The target was RNA polymerase subunit sigma-70 from Bacteroidia, possibly just one domain of it.

Target sequence: MSNDEFKKRFLSFHPLIYRISYSILENRDDADDVAQEVYIKLWEQRSNLENIRNDEAFVVTMTKNLSIDLLRNNHRKTTSIIENKEMVCENREEERMDARNELSHLMKCMSDLPQAQQEVIRLRHFADLSIREIAETTRQTETNIRQLLSRARRAMKEKLNRNGNEYK

Starting nanobody, numbered sequentially along the chain: QVQLVESGGGLVQAGGSLRLSCTASGRTSSISAIAWFRQAPGKEREFLATVRWRTGRTYYMDSVKGRFTISRDKGKNTVYLQMDSLKPEDTAVYYCTAMEFGEDLYEYWGQGTQVTVSS

Structure prediction before any mutation:
Amino acid sequence: MSNDEFKKRFLSFHPLIYRISYSILENRDDADDVAQEVYIKLWEQRSNLENIRNDEAFVVTMTKNLSIDLLRNNHRKTTSIIENKEMVCENREEERMDARNELSHLMKCMSDLPQAQQEVIRLRHFADLSIREIAETTRQTETNIRQLLSRARRAMKEKLNRNGNEYK
Amino acid sequence: QVQLVESGGGLVQAGGSLRLSCTASGRTSSISAIAWFRQAPGKEREFLATVRWRTGRTYYMDSVKGRFTISRDKGKNTVYLQMDSLKPEDTAVYYCTAMEFGEDLYEYWGQGTQVTVSS
């Protein structure tokens, strides 16, 4: 496959790759690193790309896997507090068109959660990881992940009840 | 804007070893990855291995895995291909290639170096 054919086929996925990686990593430089790695891997495999029936599905899966791998690596090297100034819930116009229900509401409610709870919610709901996969990624037990999810969901429920249930 | 120069090719007996070098010059800070390819007479170019410029992470095709080792010395802007347990079918012209990825993709090629493995 020539460089021109490769670009015509795959370069237009760049915004999709960035959107997926950023929703998992919430870090611009990390999302850029994932996008670069996606294209290197496609470049390495270009003689085998004719066997791919759905380019978008292939790219989406690769992007998710690479994003999770990078997140695991970050946890291995450091537990530095990611001062994620919360998810910017109100600026998701593109996502608003698709995620008009519980997911959008969930994102708005996450901002006050402890970072560990926010992270497990993102991995469960944005990256579609199982409890076991989340435990491996964050280097925690499945029991602790279930507890973090339970606490996060309870805290978000309480915020909804407080907002909608003003006063007796 | 990236130039690549290969060296280290030559004649070697089967079972022997060679180390190829690829030195990059120009705007080397924009390189994403460097790869080795080879082309035997009458055949298509074959991808062998890559190394990521920033991280040093590598990937190998099964045909060379365990026999070839790619590495980089970022301070010298040089990538190496250590080839061990060479076989006559490894006879080819070996090329290094750099990929620069940003909003567009650029691919740069060296001139190639001949490797001949005698039985």

All structures and binding effects described here came from computation rather than measurement.

The first trial made the replacement Y59K in the binder's CDR2, where the tyrosine had packed against the target's E44. Introduced into this binder, Y59K was a predicted setback for binding. The variant could not be placed on the target with confidence. A lysine might seem a natural partner for a glutamate, but the result suggested that the tyrosine's flat ring was worth more here than a positive charge on a flexible chain.

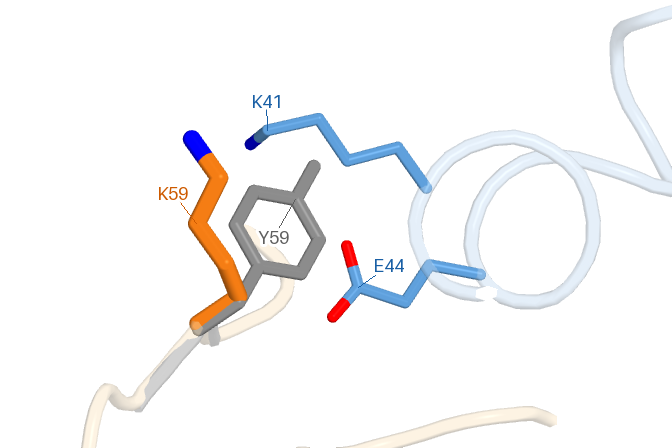
Y59K laid onto the starting pose, with the old side chain in gray, the new one in orange and the target's K41 and E44 in blue. The close-ups each come from a single predicted structure, whose polar contacts are dashed; a bond that most other predictions lack is treated as absent in the text.

The second trial, Y59V, exchanged the same tyrosine over the target's E44 for a small, branched side chain. With Y59V included, the binder was expected to fall far behind the working design, which was still the starting sequence. No reliable pose emerged. Valine is hydrophobic, but it probably lacked the reach and the broad face needed to lie along E44.

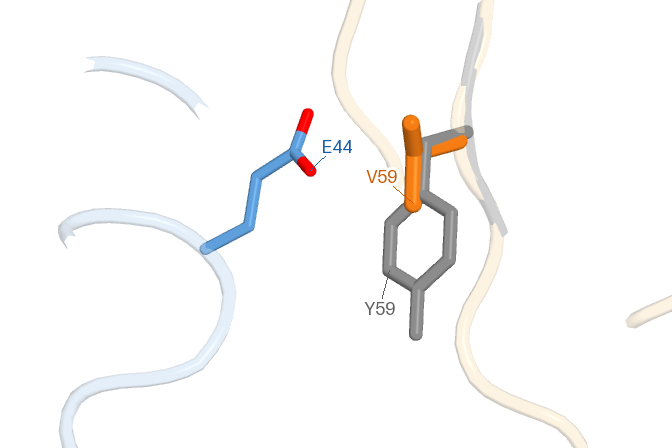
Y59V laid onto the starting pose, beside the target's E44.

Next came R54H, also in CDR2, where the arginine had formed a salt bridge with the target's D33. This replacement badly hurt predicted binding, and the position of the binder became uncertain. Histidine is shorter than arginine and mostly uncharged at neutral pH, so it was likely a poor substitute near an acidic residue.

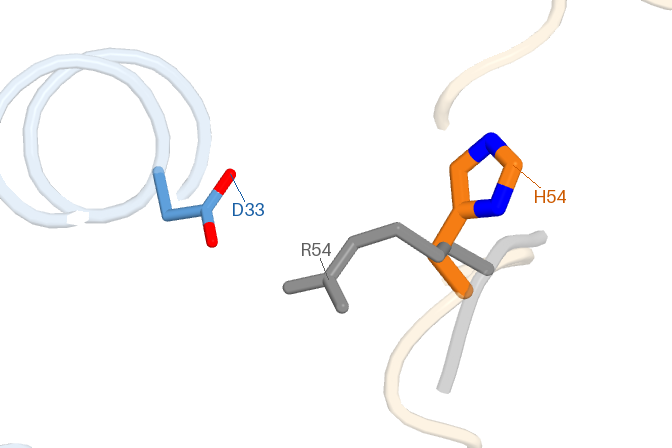
R54H laid onto the starting pose, beside the target's D33.

The fourth trial was A35M in CDR1, at an alanine that had no steady contact with the target. Once it carried A35M, the binder was predicted to bind more loosely, and it had no dependable pose. With no contact to lose, the cause was unclear. One possibility was that methionine needed more room than this position offered, either within the nanobody or against the target's nearby W43.

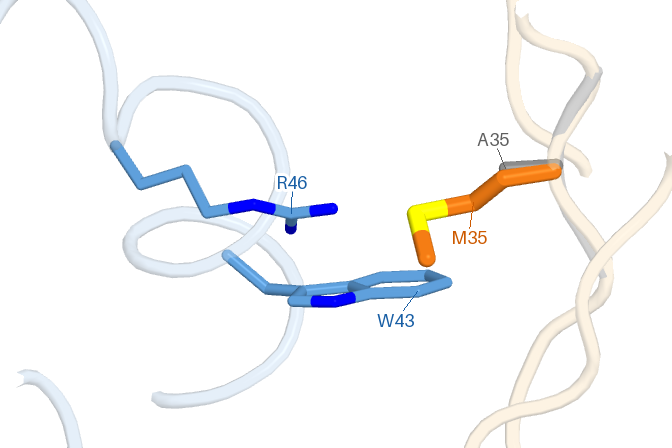
A35M laid onto the starting pose, with the target's W43 and R46.

The fifth trial combined R52Y/F101L. In CDR2, R52 had formed salt bridges with the target's E37 and E44 and packed on I40, although it also sat close to the like charge of K41. In CDR3, F101 had packed against the target's Q36 and Y39. Predicted affinity for the pair was diminished relative to the working design, and the complex could not be modelled with confidence. Losing a charge between acidic residues could have been costly, as could losing an aromatic ring, but this trial could not divide the blame.

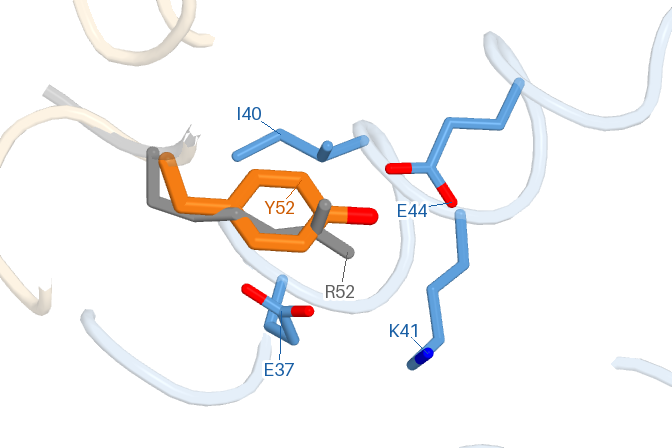
R52Y from the R52Y/F101L variant laid onto the starting pose, with the target's E37, I40, K41 and E44.

The sixth trial, R57S, concerned another CDR2 arginine, which had also bridged to the target's E37 while lying near K41. In this binder, R57S was a predicted improvement. The serine made no steady contact with the target, while over in CDR3 the binder's E107 gained packing against the target's N3. R52 already supplied a partner for E37, so the salt bridge from R57 may not have repaid the cost of crowding more positive charge beside K41. A salt bridge has to be judged together with the charges around it. R57S was carried into the working design.

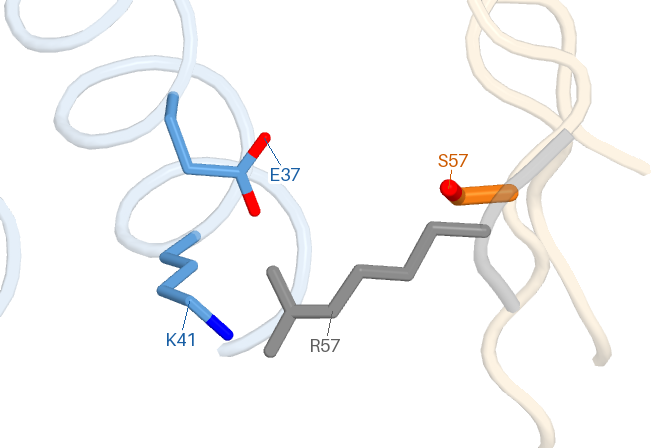
R57S, with the target's E37 and K41.

The seventh trial was D104E in CDR3, which lengthened by one carbon an aspartate that had formed a salt bridge with the target's K7. As long as D104E was present, the binder was expected to underperform the working design. The glutamate lost the bridge and only grazed the target's L11. The binder's E107 also lost its packing on N3 and its salt bridge with R46, and new packing of the framework residues F37 and F47 on the target's W43 did not make up the difference. The charge was unchanged, so the likely problem was geometry, with the longer side chain missing K7 and shifting the loop.

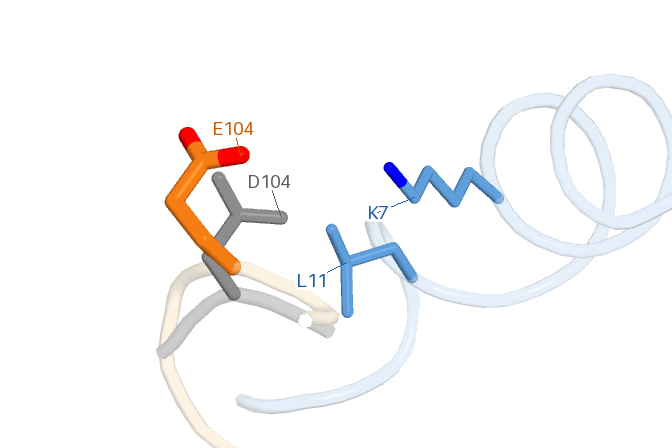
D104E, with the target's K7 and L11.

The eighth trial turned to F101E, at a CDR3 phenylalanine that packed on the target's Y39 in the working design. It did great harm to predicted binding and left no trustworthy pose. The target's surface here includes the aromatic and aliphatic side chains of F6, Y39, I40 and W43. A glutamate would probably have had to shed water to enter such a patch, with little in return for its charge or for the missing ring.

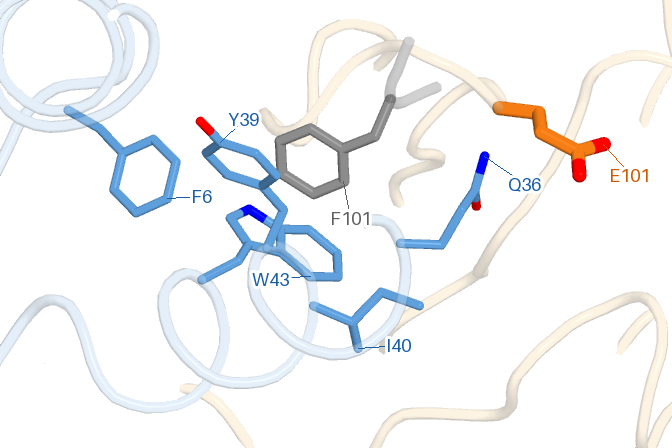
F101E laid onto the working design's pose, with the target's F6, Q36, Y39, I40 and W43.

The ninth trial made A33I in CDR1, where the alanine had rested against the target's I40. Once A33I was in place, the binder was predicted to hold the target more tightly. The isoleucine packed on both I40 and W43, and the binder's F37 and F47 also came to pack on W43. CDR3 adjusted as well. L105 gained contact with the target's N3 but lost its packing on F6 and its backbone hydrogen bond to K7, and E107 lost its hydrogen bond to W43. The larger hydrophobic side chain likely filled space that alanine had left open, and the closer fit around the tryptophan seemed to outweigh those losses. A33I joined R57S in the working design.

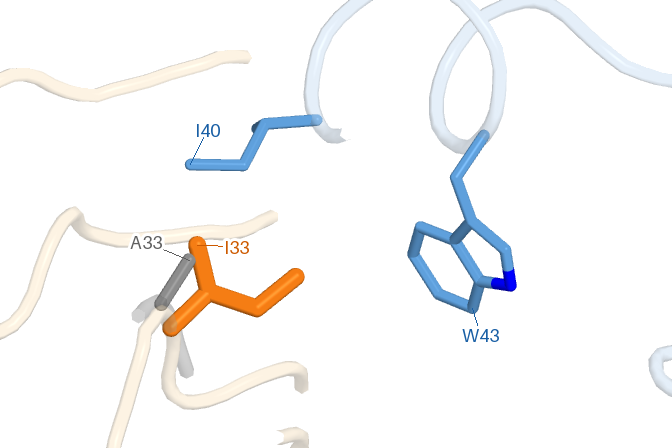
A33I, with the target's I40 and W43.

The tenth trial returned to the CDR2 tyrosine lying against the target's E44, with Y59H. Predicted affinity stayed about level with that of the working design. The histidine packed on E44 just as the tyrosine had. Taken with the lysine and valine results, this suggested that the position needed a flat aromatic ring, while the tyrosine's hydroxyl was dispensable at this stage. With nothing gained, the working design kept Y59.

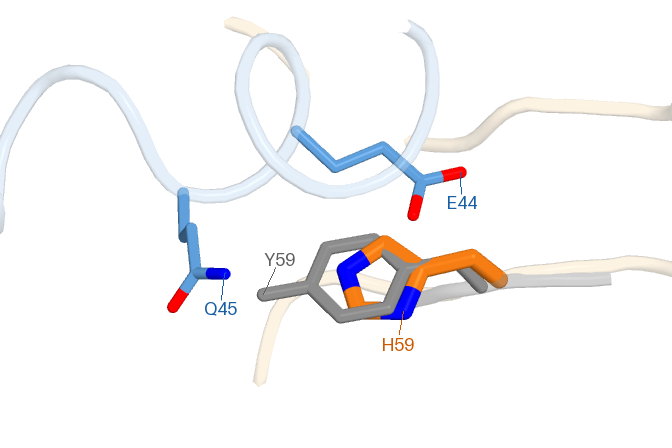
Y59H, with the target's E44 and Q45.

The eleventh trial was Y59P, again at the residue that packed on the target's E44. Introduced into the working design, it was a large setback for predicted binding, and no convincing complex was found. Proline's ring is neither flat nor aromatic, and it stays close to the backbone. Proline also lacks a backbone NH, so it may have disturbed the binder's strand as well as giving up the contact.

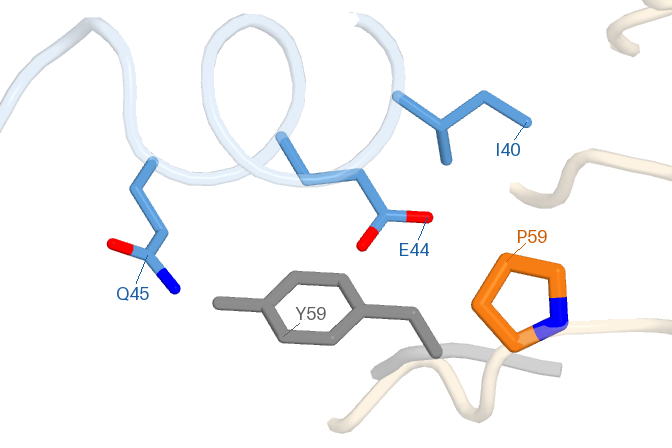
Y59P laid onto the working design's pose, with the target's I40, E44 and Q45.

The twelfth trial, I33Y, enlarged the CDR1 residue that now packed on the target's I40 and W43. With this replacement, the binder was expected to trail the working design by a wide margin. Its placement on the target was unresolved. Alanine had been tolerated and isoleucine had done better, so the space probably had a size limit that the long, rigid tyrosine exceeded.

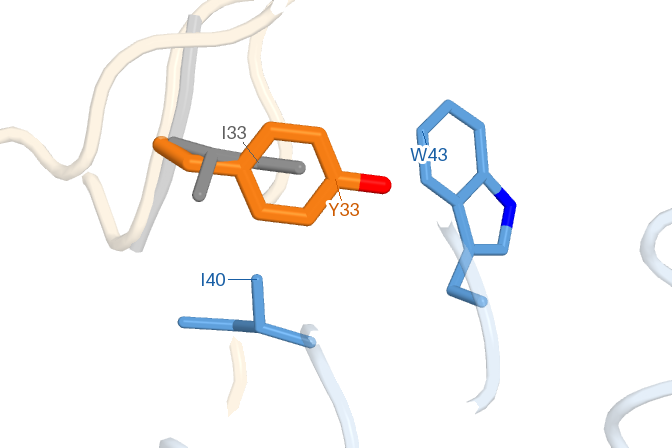
I33Y laid onto the working design's pose, with the target's I40 and W43.

The thirteenth trial made G102P in CDR3, at a glycine that only brushed the target's L11. It severely weakened predicted binding, and the variant had no well-supported pose. So slight a contact did not explain the result. Glycine can adopt backbone angles that proline cannot, and the loop may have needed that freedom to position its neighbors F101 and D104.

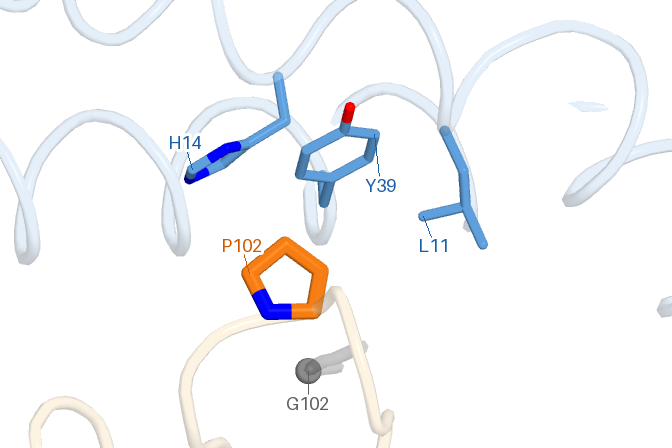
G102P, with the target's L11, H14 and Y39.

The fourteenth trial tested F101L on its own. By now this CDR3 phenylalanine packed on the target's F6, Y39, I40 and W43, and its backbone formed a hydrogen bond with Q36. Once F101L was included, the binder was predicted to bind far more loosely, with no secure placement on the target. Leucine kept the hydrophobic character that glutamate had lacked, yet it too fared poorly, so the patch appeared to need the size and flat shape of an aromatic ring. F101L could therefore have accounted for the earlier R52Y/F101L result, although the background differed and the effect of R52Y alone remained unknown.

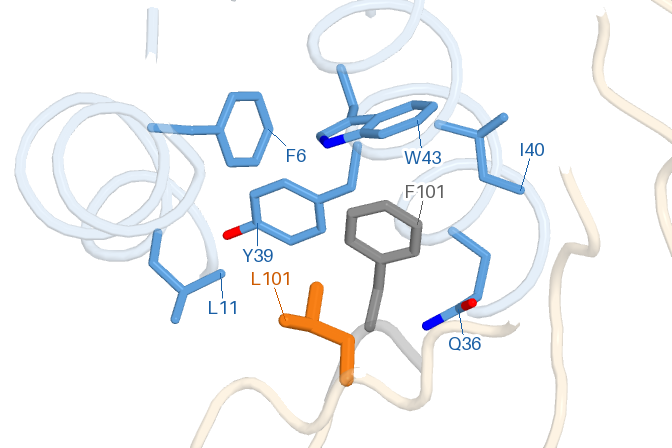
F101L laid onto the working design's pose, with the target's F6, L11, Q36, Y39, I40 and W43.

The fifteenth trial combined R54K/M99L. In CDR2, R54 no longer had a steady contact with the target in the working design, while in CDR3, M99 packed on the target's W43. Predicted affinity for the pair improved over the working design. K54 restored the salt bridge with the target's D33, L99 kept the packing on W43, and the binder's Y59 gained a hydrogen bond to the target's Q45. Lysine, unlike the earlier histidine, offered both reach and a dependable positive charge, and leucine may have given the tryptophan a less flexible partner than methionine. Neither replacement was tested alone, so the credit belonged to the pair, and both were carried forward.

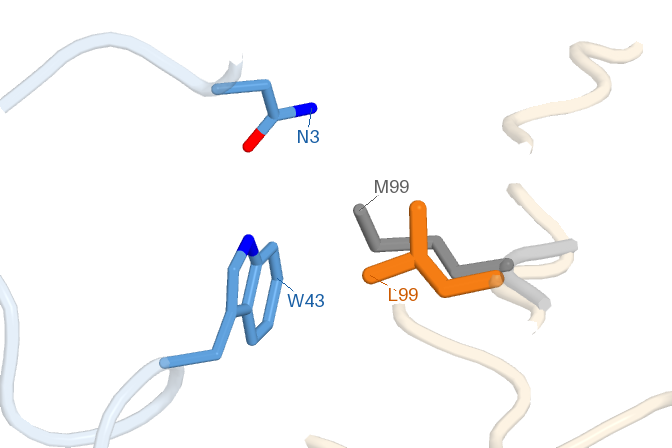
M99L from the R54K/M99L variant, with the target's N3 and W43.

The best design overall carried A33I/R54K/R57S/M99L. It was predicted to bind far better than the starting nanobody, and its interface was modelled with confidence.

Final sequence: QVQLVESGGGLVQAGGSLRLSCTASGRTSSISIIAWFRQAPGKEREFLATVRWKTGSTYYMDSVKGRFTISRDKGKNTVYLQMDSLKPEDTAVYYCTALEFGEDLYEYWGQGTQVTVSS

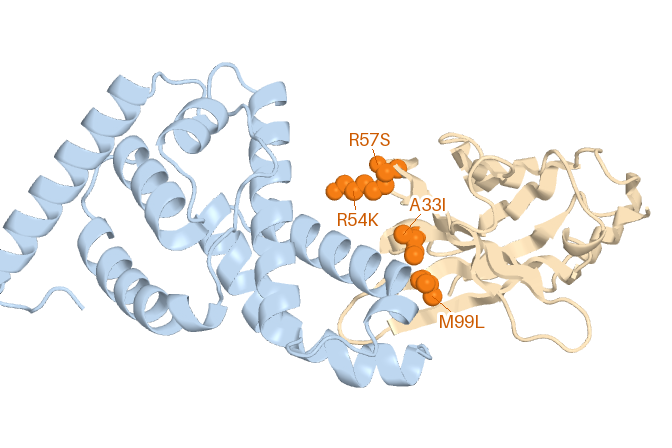
The whole final complex, with the target in pale blue, the binder in pale orange and the side chains that differ from the start as orange spheres.

The predictions favored a binder that closely covered the hydrophobic patch on the target's helices, centered on I40 and W43 and extending to F6 and Y39. That meant phenylalanine at binder position 101 and a medium-sized aliphatic residue, isoleucine, at 33, with A35, F37, F47 and L99 completing the packing around W43. At 59 they favored an aromatic ring against the target's E44, with tyrosine and histidine doing about equally well.

Around that core, the favored charges had both the right sign and a suitable length: the binder's R52 between the target's E37 and E44, a long positive side chain at 54 for D33, and aspartate at 104 for K7. At 57, near the target's K41, a small neutral serine did better than arginine. The binder's S32, T50 and E107 added hydrogen bonds to Q36, E44 and N3 respectively, and L105 packed on N3 and K7, though none of these binder positions was varied. The predictions argued against tyrosine at 33, methionine at 35, histidine at 54, nonaromatic residues at 59 or 101, proline in place of G102, and a longer acid at 104.